A binder for this site must cover exposed aromatic side chains while also accommodating the charged groups that lie among them. The target was the Stage 0 sporulation protein A homolog from Bacillota, and the binder was a 94-residue miniprotein with three helices. All structures and outcomes came from computation, and none was measured experimentally.

Target sequence: MKLRALIVDDESPARKELRYLLQAFEDVQIVGEAANAIEALELIHNVEYSVIFLDIDMPGINGIEMAHQLRDQPNSPAVIFTTAHEEYAFDAFSVHALDYLLKPISPKRLDEALEKVREKEKTAVASHQTVPKNESGSPAKPLEVIPVDQRGKTILLRPDEIVYIYTDKDNVCVKTHKESYLTRFTLRDLESRLNPNQFFRSHRCYLVNIQRMRELIPYFNGTYTVVVDDAERSEIPVSRTQSRKLKEILGL

Starting binder: SKDEKITKKERKEIKKAIKELQKRKRRLFRILLRLMEEYGGEFEEALEALDEAADFLAVKPKEIRTKREARRYRKWLRLARRTLDEIERAARRR

A model of the two together, with the target as the first chain:
């Protein structure tokens, strides 16, 4: 698998340094360089890239603004920002870049960033092979019952009794209609062990039973709030990234 | 009704909270970027958590109009603050 890379930086020495570092990786092919966002966007329109190395601090349209234009496109390339100044990288964060590299770029960090690109490419191929579900790479056998604690006793909950699961400080809590219970499972464990057609990771701190969702309220910045049917009609956040997935699941 | 308008005092408090958390977010991002350079990708999950918290901080206070909206948003601000605290603890372990 050859990764097709674009280098975007207004400084020729910076492009030469990155080109030199990338020579160590036989699976990377540099398929273009650009000195500004306008040139880069033209190349991206005409060439299919796996990854773009994008300098943040460019005159005119900066790297952040360029990444914003790319992020809503289907099959957009992975973006890895490069920057000489960590203080200028602040807004890069909002565009969900795959990685960030501080100049001078270390070979170790570059290798780690490229590994994320390789994993993204593998996931894209697997997705085309008919797994339309969440990014759980290895579906575990679903739990038939979920053990929870109540005052030193273990109570076994059926998945259909669970409305949502959340973190509270160092605890993972399972919310039923009226009660909240502690569990020893992590949220990650439960996500992998519960049926992904029934439970949805709405946020890093929440796992929600899809069948218990009752209202989906648009919120700021592309996020949503879900109202569930527990006694309190709890409101659960849905992150921007997960909102796109949730809309697909619900046919929106 | 639950659609009662937010007061100017409440809006000002929300604006102050957003500004504080945005400042913390920027500082933590710079710290995480340095730690990733020194310790590799060990802090990738922290960076993702920071990004997710940021989703809920990009709100203009004047767009929050009712007390119900304000109550919901304050809940999300507390969640974002908790996430920033967790990131800070992870960074201090180095």
């Amino acid at each position: 698998m050859k990764l097709r890379a674009l280098i975007v930086d207004d400084e020729s020495p910076a492009r030469k340094e990155l080109r030199y570092l990338l020579q160590a990786f036989e699976d990377v092919q540099i398929v273009g360089e650009a000195a500004n966002a306008i040139e880069a966007l033209e190349l991206i329109h005409n060439v299919e890239y796996s990854v773009i190395f994008l300098d943040i601090d460019m005159p005119g349209i900066n790297g952040i603004e360029m990444a914003h234009q790319l992020r809503d496109q289907p099959n957009s390339p992975a973006v890895i920002f490069t920057t000489a100044h960590e203080e200028y990288a602040f807004d890069a964060f909002s565009v969900h870049a795959l990685d960030y590299l501080l100049k001078p770029i270390s070979p170790k960090r570059l290798d780690e960033a490229l590994e994320k690109v390789r994993e993204k490419e593998k996931t894209a191929v697997a997705s085309h092979q008919t797994v339309p579900k969440n990014e759980s790479g290895s579906p575990a056998k679903p739990l038939e019952v979920i053990p929870v604690d109540q005052r030193g006793k273990t109570i076994l909950l059926r998945p259909d009794e669970i409305v949502y699961i959340y973190t509270d400080k160092d605890n993972v809590c399972v919310k039923t209609h009226k009660e909240s219970y502690l569990t020893r499972f992590t949220l990650r464990d439960l996500e992998s062990r519960l049926n992904p057609n029934q439970f949805f990771r709405s946020h890093r701190c929440y796992l929600v039973n899809i069948q218990r969702m009752r209202e989906l309220i648009p919120y700021f910045n592309g996020t949503y709030t879900v109202v569930v049917d527990d006694a309190e009609r709890s409101e659960i956040p849905v992150s921007r990234t997960q909102s796109r997935k949730l809309k697909e699941i619900l046919g929106l | 009704s639950k659609d009662e308008k937010i007061t100017k005092k409440e809006r000002k408090e929300i604006k102050k909270a957003i500004k504080e958390l945005q400042k913390r977010k920027r500082r933590l991002f710079r710290i995480l970027l340095r730690l990733m350079e020194e310790y590799g990708g060990e802090f990738e999950e922290a960076l993702e958590a920071l990004d997710e918290a940021a989703d809920f901080l990009a709100v203009k206070p004047k767009e929050i109009r009712t007390k119900r909206e304000a109550r919901r948003y304050r809940k999300w601000l507390r969640l974002a603050r908790r996430t920033l605290d967790e990131i800070e603890r992870a960074a201090r372990r180095r």

In the starting model, binder helix 1 lay against the target's Phe90, Phe93 and Tyr100, helix 2 ran from that patch toward His203 and Arg240, and the following loop and helix 3 met Tyr219 and Phe220. Each step altered the parent sequence, meaning the best binder up to that point.

## Step 1: Val59 and Arg72

Following the substitutions valine 59 to serine and arginine 72 to histidine, the binder was predicted to bind far less tightly. Val59, in the loop, had touched target Phe220, while Arg72 in helix 3 had rested on target Tyr219 and paired with Glu235. The variant could not be placed reliably; lost nonpolar contact, lost charge or both may have been responsible.

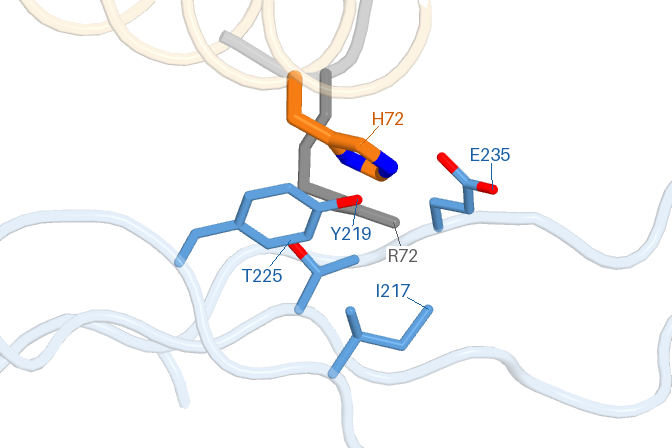
Arginine 72 to histidine, with the old side chain gray, the new one orange, and target Tyr219, Thr225 and Glu235 blue. Dashes in these pictures mark polar contacts in a single prediction; the text counts only contacts that most of the models share.

## Step 2: Phe56 and Arg82

Relative to the parent sequence, changing phenylalanine 56 to asparagine and arginine 82 to tyrosine made the modelled interaction weaker. Phe56 in helix 2 had nestled among target His203, Thr223, Pro237 and Ser239. Arg82 in helix 3 had hydrogen-bonded to target Thr167 and formed a salt bridge with Asp168. No dependable structure emerged, and either substitution could have been at fault.

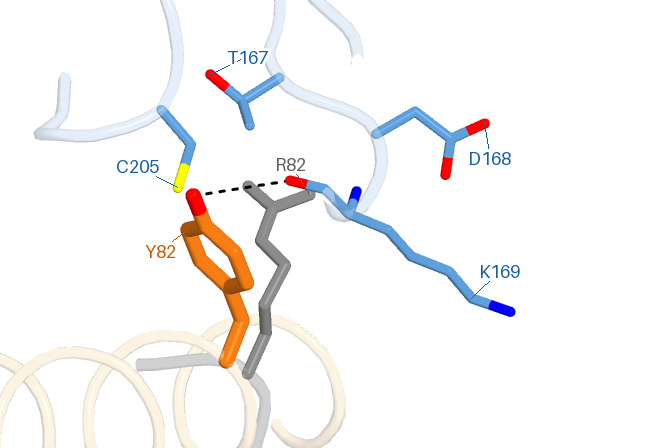
Arginine 82 to tyrosine, beside target Thr167 and Asp168.

## Step 3: Leu50

With leucine 50 changed to valine, the computed complex seemed more loosely bound. Leu50 had extended from helix 2 to target Phe93. The new binding geometry was uncertain, but valine may be too short to reach the aromatic patch.

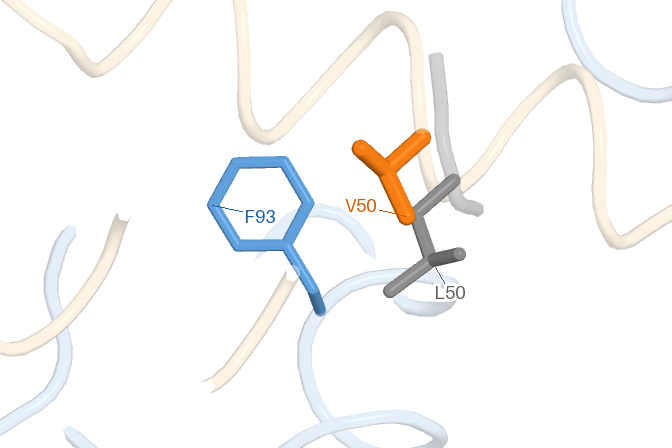
Leucine 50 to valine, beside target Phe93.

## Step 4: Ala54 and Arg89

Changing alanine 54 to tyrosine and arginine 89 to asparagine was, by prediction, a large impairment. Ala54 in helix 2 had sat against target Phe93, whereas Arg89 in helix 3 only grazed target Asp170. Crowding by tyrosine was a plausible cause, though there was no trustworthy model and the substitutions were not separated.

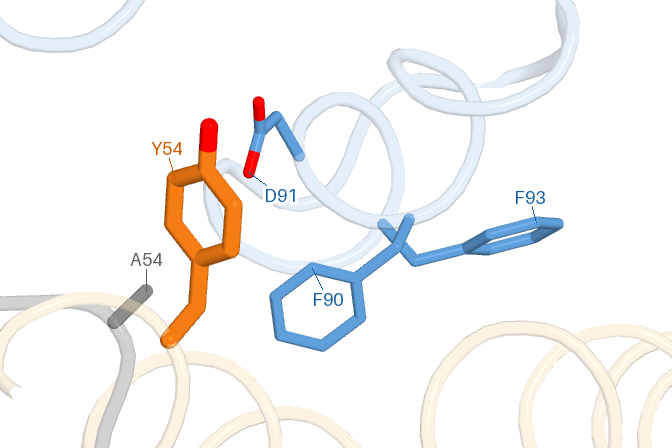
Alanine 54 to tyrosine, near target Phe90 and Phe93.

## Step 5: Leu47

Following the substitution leucine 47 to isoleucine, the binder was expected to bind about as tightly as the parent sequence, which was retained. Leu47 in helix 2 had contacted target Phe93 and Tyr100, while isoleucine found no consistent partner. Those contacts apparently contributed little.

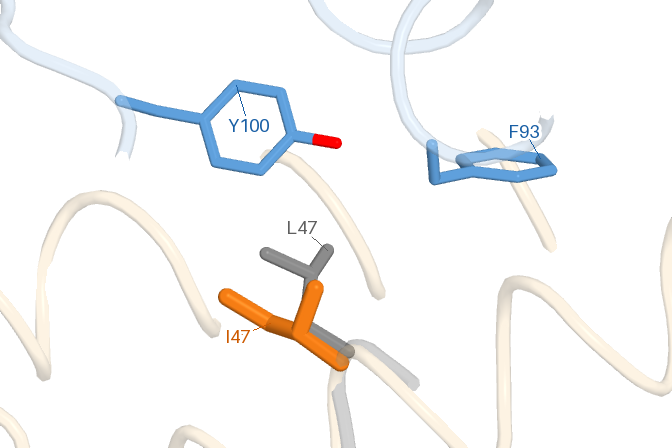
Leucine 47 to isoleucine, near target Phe93 and Tyr100.

## Step 6: Asp51 and Phe56

Relative to the parent sequence, changing aspartate 51 to glutamate and phenylalanine 56 to leucine weakened the predicted interaction. Asp51 in helix 2 had touched target Phe93 and hydrogen-bonded to His96. A longer acid might misplace that bond, and leucine might underfill the space beside target His203 and Pro237, but the model was too uncertain to decide.

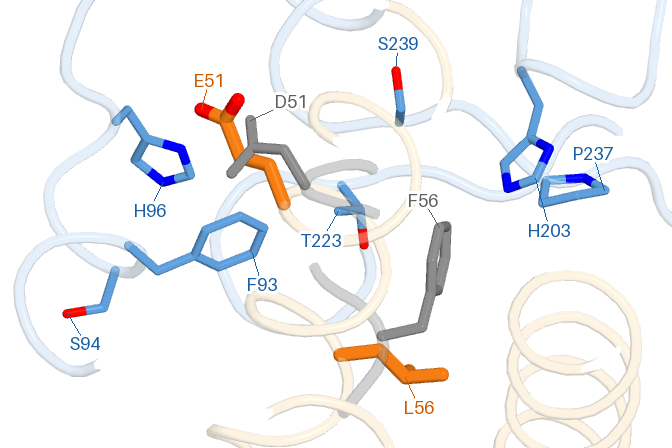
Aspartate 51 to glutamate and phenylalanine 56 to leucine, with target Phe93, His96, His203 and Pro237.

## Step 7: Asp51

With aspartate 51 changed to isoleucine, the modelled complex seemed more tightly bound, and this variant became the parent sequence. Ile51 gave up the hydrogen bond to target His96 but stayed against Phe93. A hydrocarbon probably suited this aromatic surface better than a carboxylate, which is costly to strip of water.

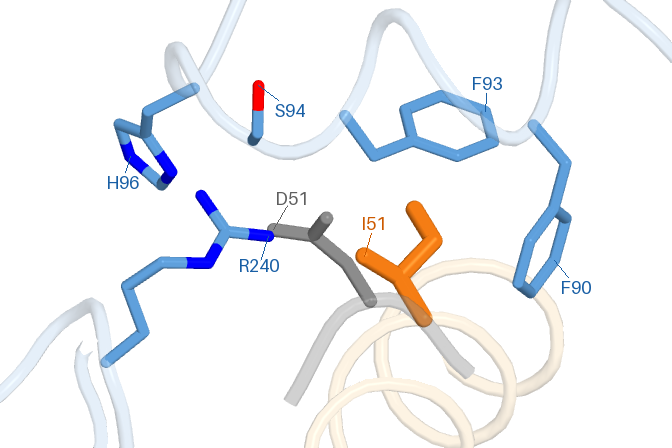
Aspartate 51 to isoleucine, near target Phe90, Phe93 and His96.

## Step 8: Thr83

Changing threonine 83 to tyrosine was computed to be a severe impairment. Thr83 in helix 3 had only brushed target Arg204, so lost contacts did not explain the result. The variant had no well-defined placement; perhaps the ring lacked room.

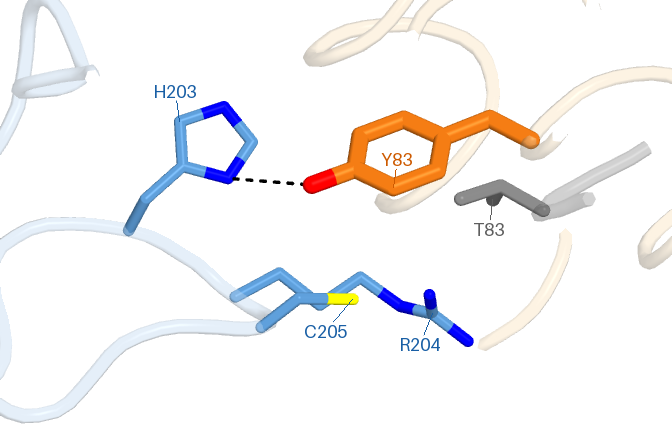
Threonine 83 to tyrosine, near target His203, Arg204 and Cys205.

## Step 9: Phe56

Following the substitution phenylalanine 56 to isoleucine, the binder was predicted to bind much less tightly. The ring had contacted target His203, Tyr219, Thr223, Pro237 and Ser239, and without it no reliable complex was obtained. This isolated change suggested that a smaller, branched side chain could not replace the broad aromatic face.

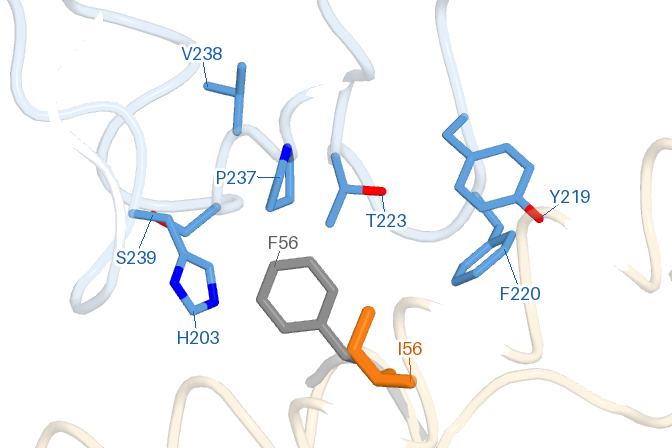
Phenylalanine 56 to isoleucine, among target His203, Tyr219, Thr223, Pro237 and Ser239.

## Step 10: Tyr73

Relative to the parent sequence, changing tyrosine 73 to glutamine made the computed interaction stronger, and the substitution was kept. Tyr73 in helix 3 had scarcely reached target Tyr219, whereas glutamine hydrogen-bonded to it. Turning a marginal contact into a definite one probably helped, even though binder Phe56 lost touch with the same ring.

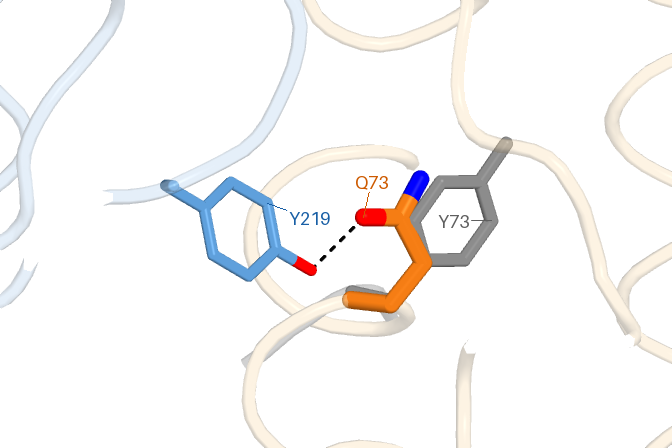
Tyrosine 73 to glutamine, beside target Tyr219.

## Step 11: Met36 and Glu69

With the substitutions methionine 36 to arginine and glutamate 69 to leucine, the predicted complex seemed more tightly bound, and both were carried forward. Met36 in helix 1 had merely skimmed target Arg109. Arginine formed a salt bridge with target Asp99 and a hydrogen bond to the Tyr100 backbone, although it approached the like charges of Arg109 and Lys116.

Position 69 in helix 3 made only glancing contact with target Tyr219 before and after. Arg36 thus offered the more visible explanation, but neither substitution could be credited alone.

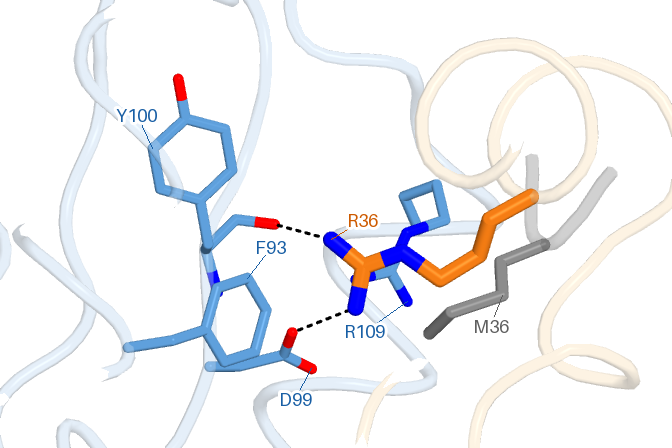
Methionine 36 to arginine, near target Asp99, Tyr100 and Arg109.

## Step 12: Arg36 and Glu45

Changing arginine 36 to methionine and glutamate 45 to aspartate was a probable wash in predicted binding, so the parent sequence stood. Methionine lost the bonds to target Asp99 and Tyr100, while the shortened acid in helix 2 switched its salt bridge from target Arg188 to Arg204. Either Arg36 mattered less than its contacts implied, or the new pairing compensated.

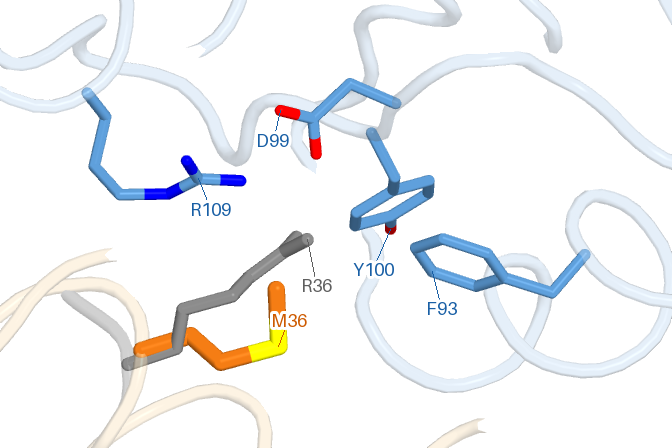
Arginine 36 to methionine, near target Asp99, Tyr100 and Arg109.

## Step 13: Ala49

Following the substitution alanine 49 to leucine, the binder was expected to bind less tightly. Both side chains met target Arg204 from helix 2, but salt bridges from binder Glu37 to target Arg109 and from binder Glu45 to target Arg188 disappeared. The added bulk may have nudged the helices out of position.

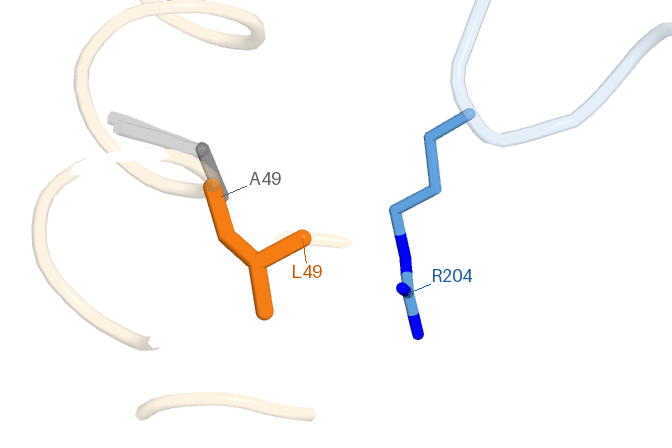
Alanine 49 to leucine, beside target Arg204.

## Step 14: Leu33 and Gln73

Relative to the parent sequence, changing leucine 33 to phenylalanine and glutamine 73 to isoleucine made the modelled interaction neither clearly stronger nor weaker, and the pair was not adopted. In helix 1, Phe33 kept leucine's contacts with target Glu86 and Tyr100 and added Ala89 and Leu102. Ile73 traded the hydrogen bond for nonpolar contact with target Tyr219 and Phe220. Gains and losses may have cancelled.

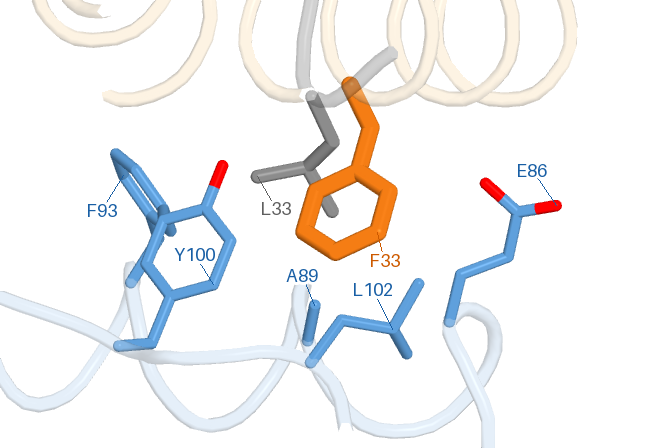
Leucine 33 to phenylalanine, among target Glu86, Ala89, Tyr100 and Leu102.

## Step 15: Arg36 and Glu44

With the substitutions arginine 36 to methionine and glutamate 44 to leucine, the computed complex seemed about as tightly bound, leaving the parent sequence unchanged. Arg36 had paired with target Asp99, and Glu44 in helix 2 with target Lys116; their replacements hardly engaged the surface. Each charged residue had also sat near a like charge, so relief of repulsion may have offset the lost salt bridges.

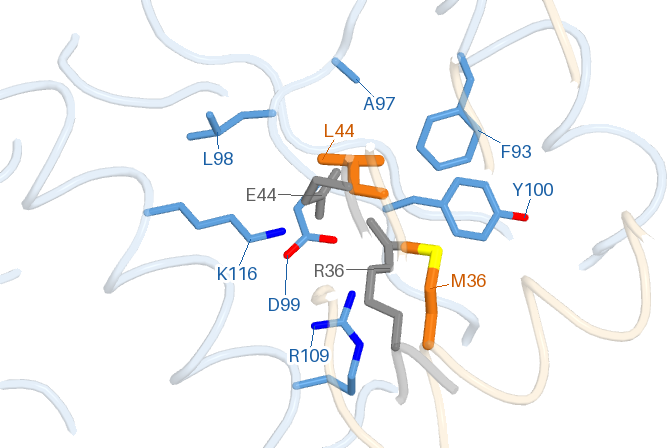
Arginine 36 to methionine and glutamate 44 to leucine, with target Asp99, Arg109 and Lys116.

## Step 16: Ala54

Changing alanine 54 to isoleucine was predicted to be a major impairment. In this parent sequence Ala54 lay against target Phe90. Isoleucine did too, but binder Phe56 lost contact with target His203 and Ser239. Bulk here probably displaced helix 2, a reading consistent with the tyrosine variant in step 4.

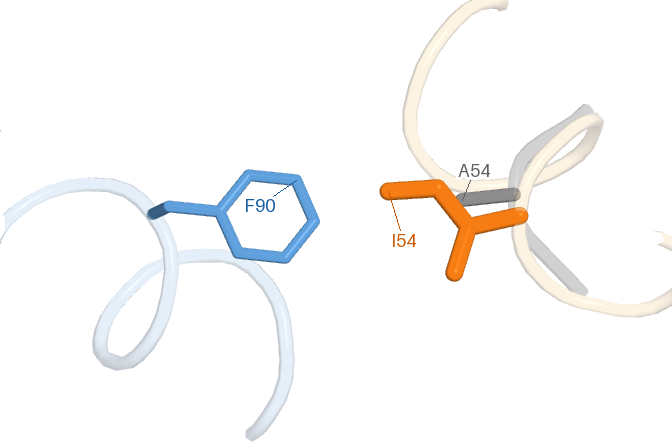
Alanine 54 to isoleucine, beside target Phe90.

## Step 17: Ala54 and Asp55

Following the substitutions alanine 54 to serine and aspartate 55 to alanine, the binder was predicted to bind less tightly. Ser54 still touched target Phe90. Ala55 kept a backbone hydrogen bond to target Asn221 but lost the contact with Thr223 and the salt bridge and hydrogen bond to Arg240. Nearby in helix 2, binder Glu52 lost its hydrogen bond to target Arg204. The missing charge or the new hydroxyl against an aromatic ring could each have contributed.

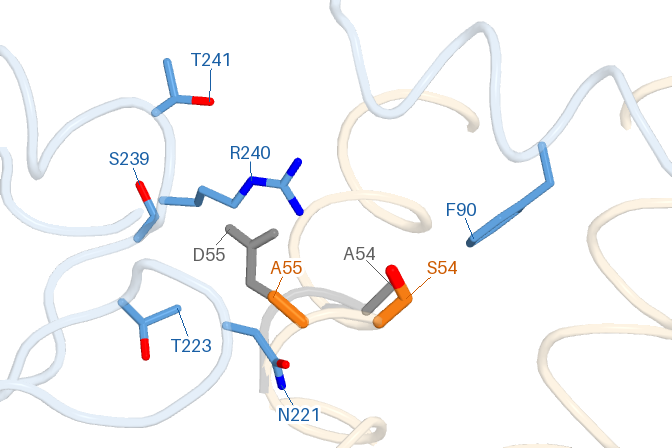
Alanine 54 to serine and aspartate 55 to alanine, with target Phe90, Asn221, Thr223 and Arg240.

## The resulting design

The best design was that of step 11, carrying Arg36, Ile51, Leu69 and Gln73. Its predicted binding was far better than that of the starting binder.

Final binder: SKDEKITKKERKEIKKAIKELQKRKRRLFRILLRLREEYGGEFEEALEALIEAADFLAVKPKEIRTKRLARRQRKWLRLARRTLDEIERAARRR

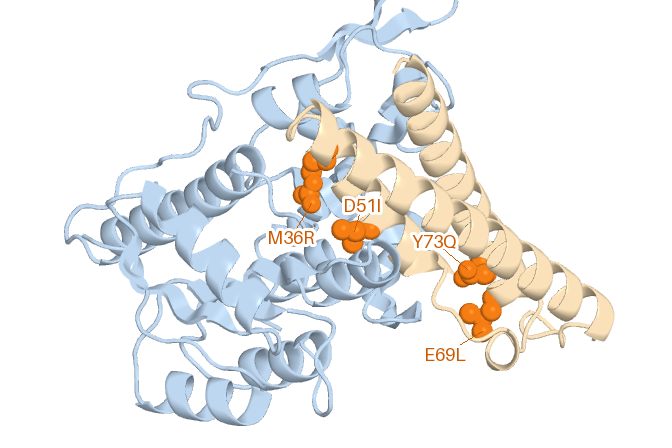
The final complex, with the target pale blue, the binder pale orange, and side chains that differ from the start as orange spheres.

The predictions favored a closely fitted helix 2. Its key residues were an aromatic Phe56 against target His203 and Pro237, nonpolar Leu50 and Ile51 on the target's Phe90 and Phe93 patch, and small alanines at 49 and 54. Glutamine at binder position 73 was preferred to tyrosine beside target Tyr219.

Paired substitutions gave more tentative support to a nonpolar Val59, to Arg36 together with Leu69, and to the charges of binder Asp55, Arg72 and Arg82, near target Arg240, Glu235 and Thr167 respectively. The changes to avoid were added bulk at binder positions 49, 54 and 83, a shorter side chain at 50, and loss of the ring at 56.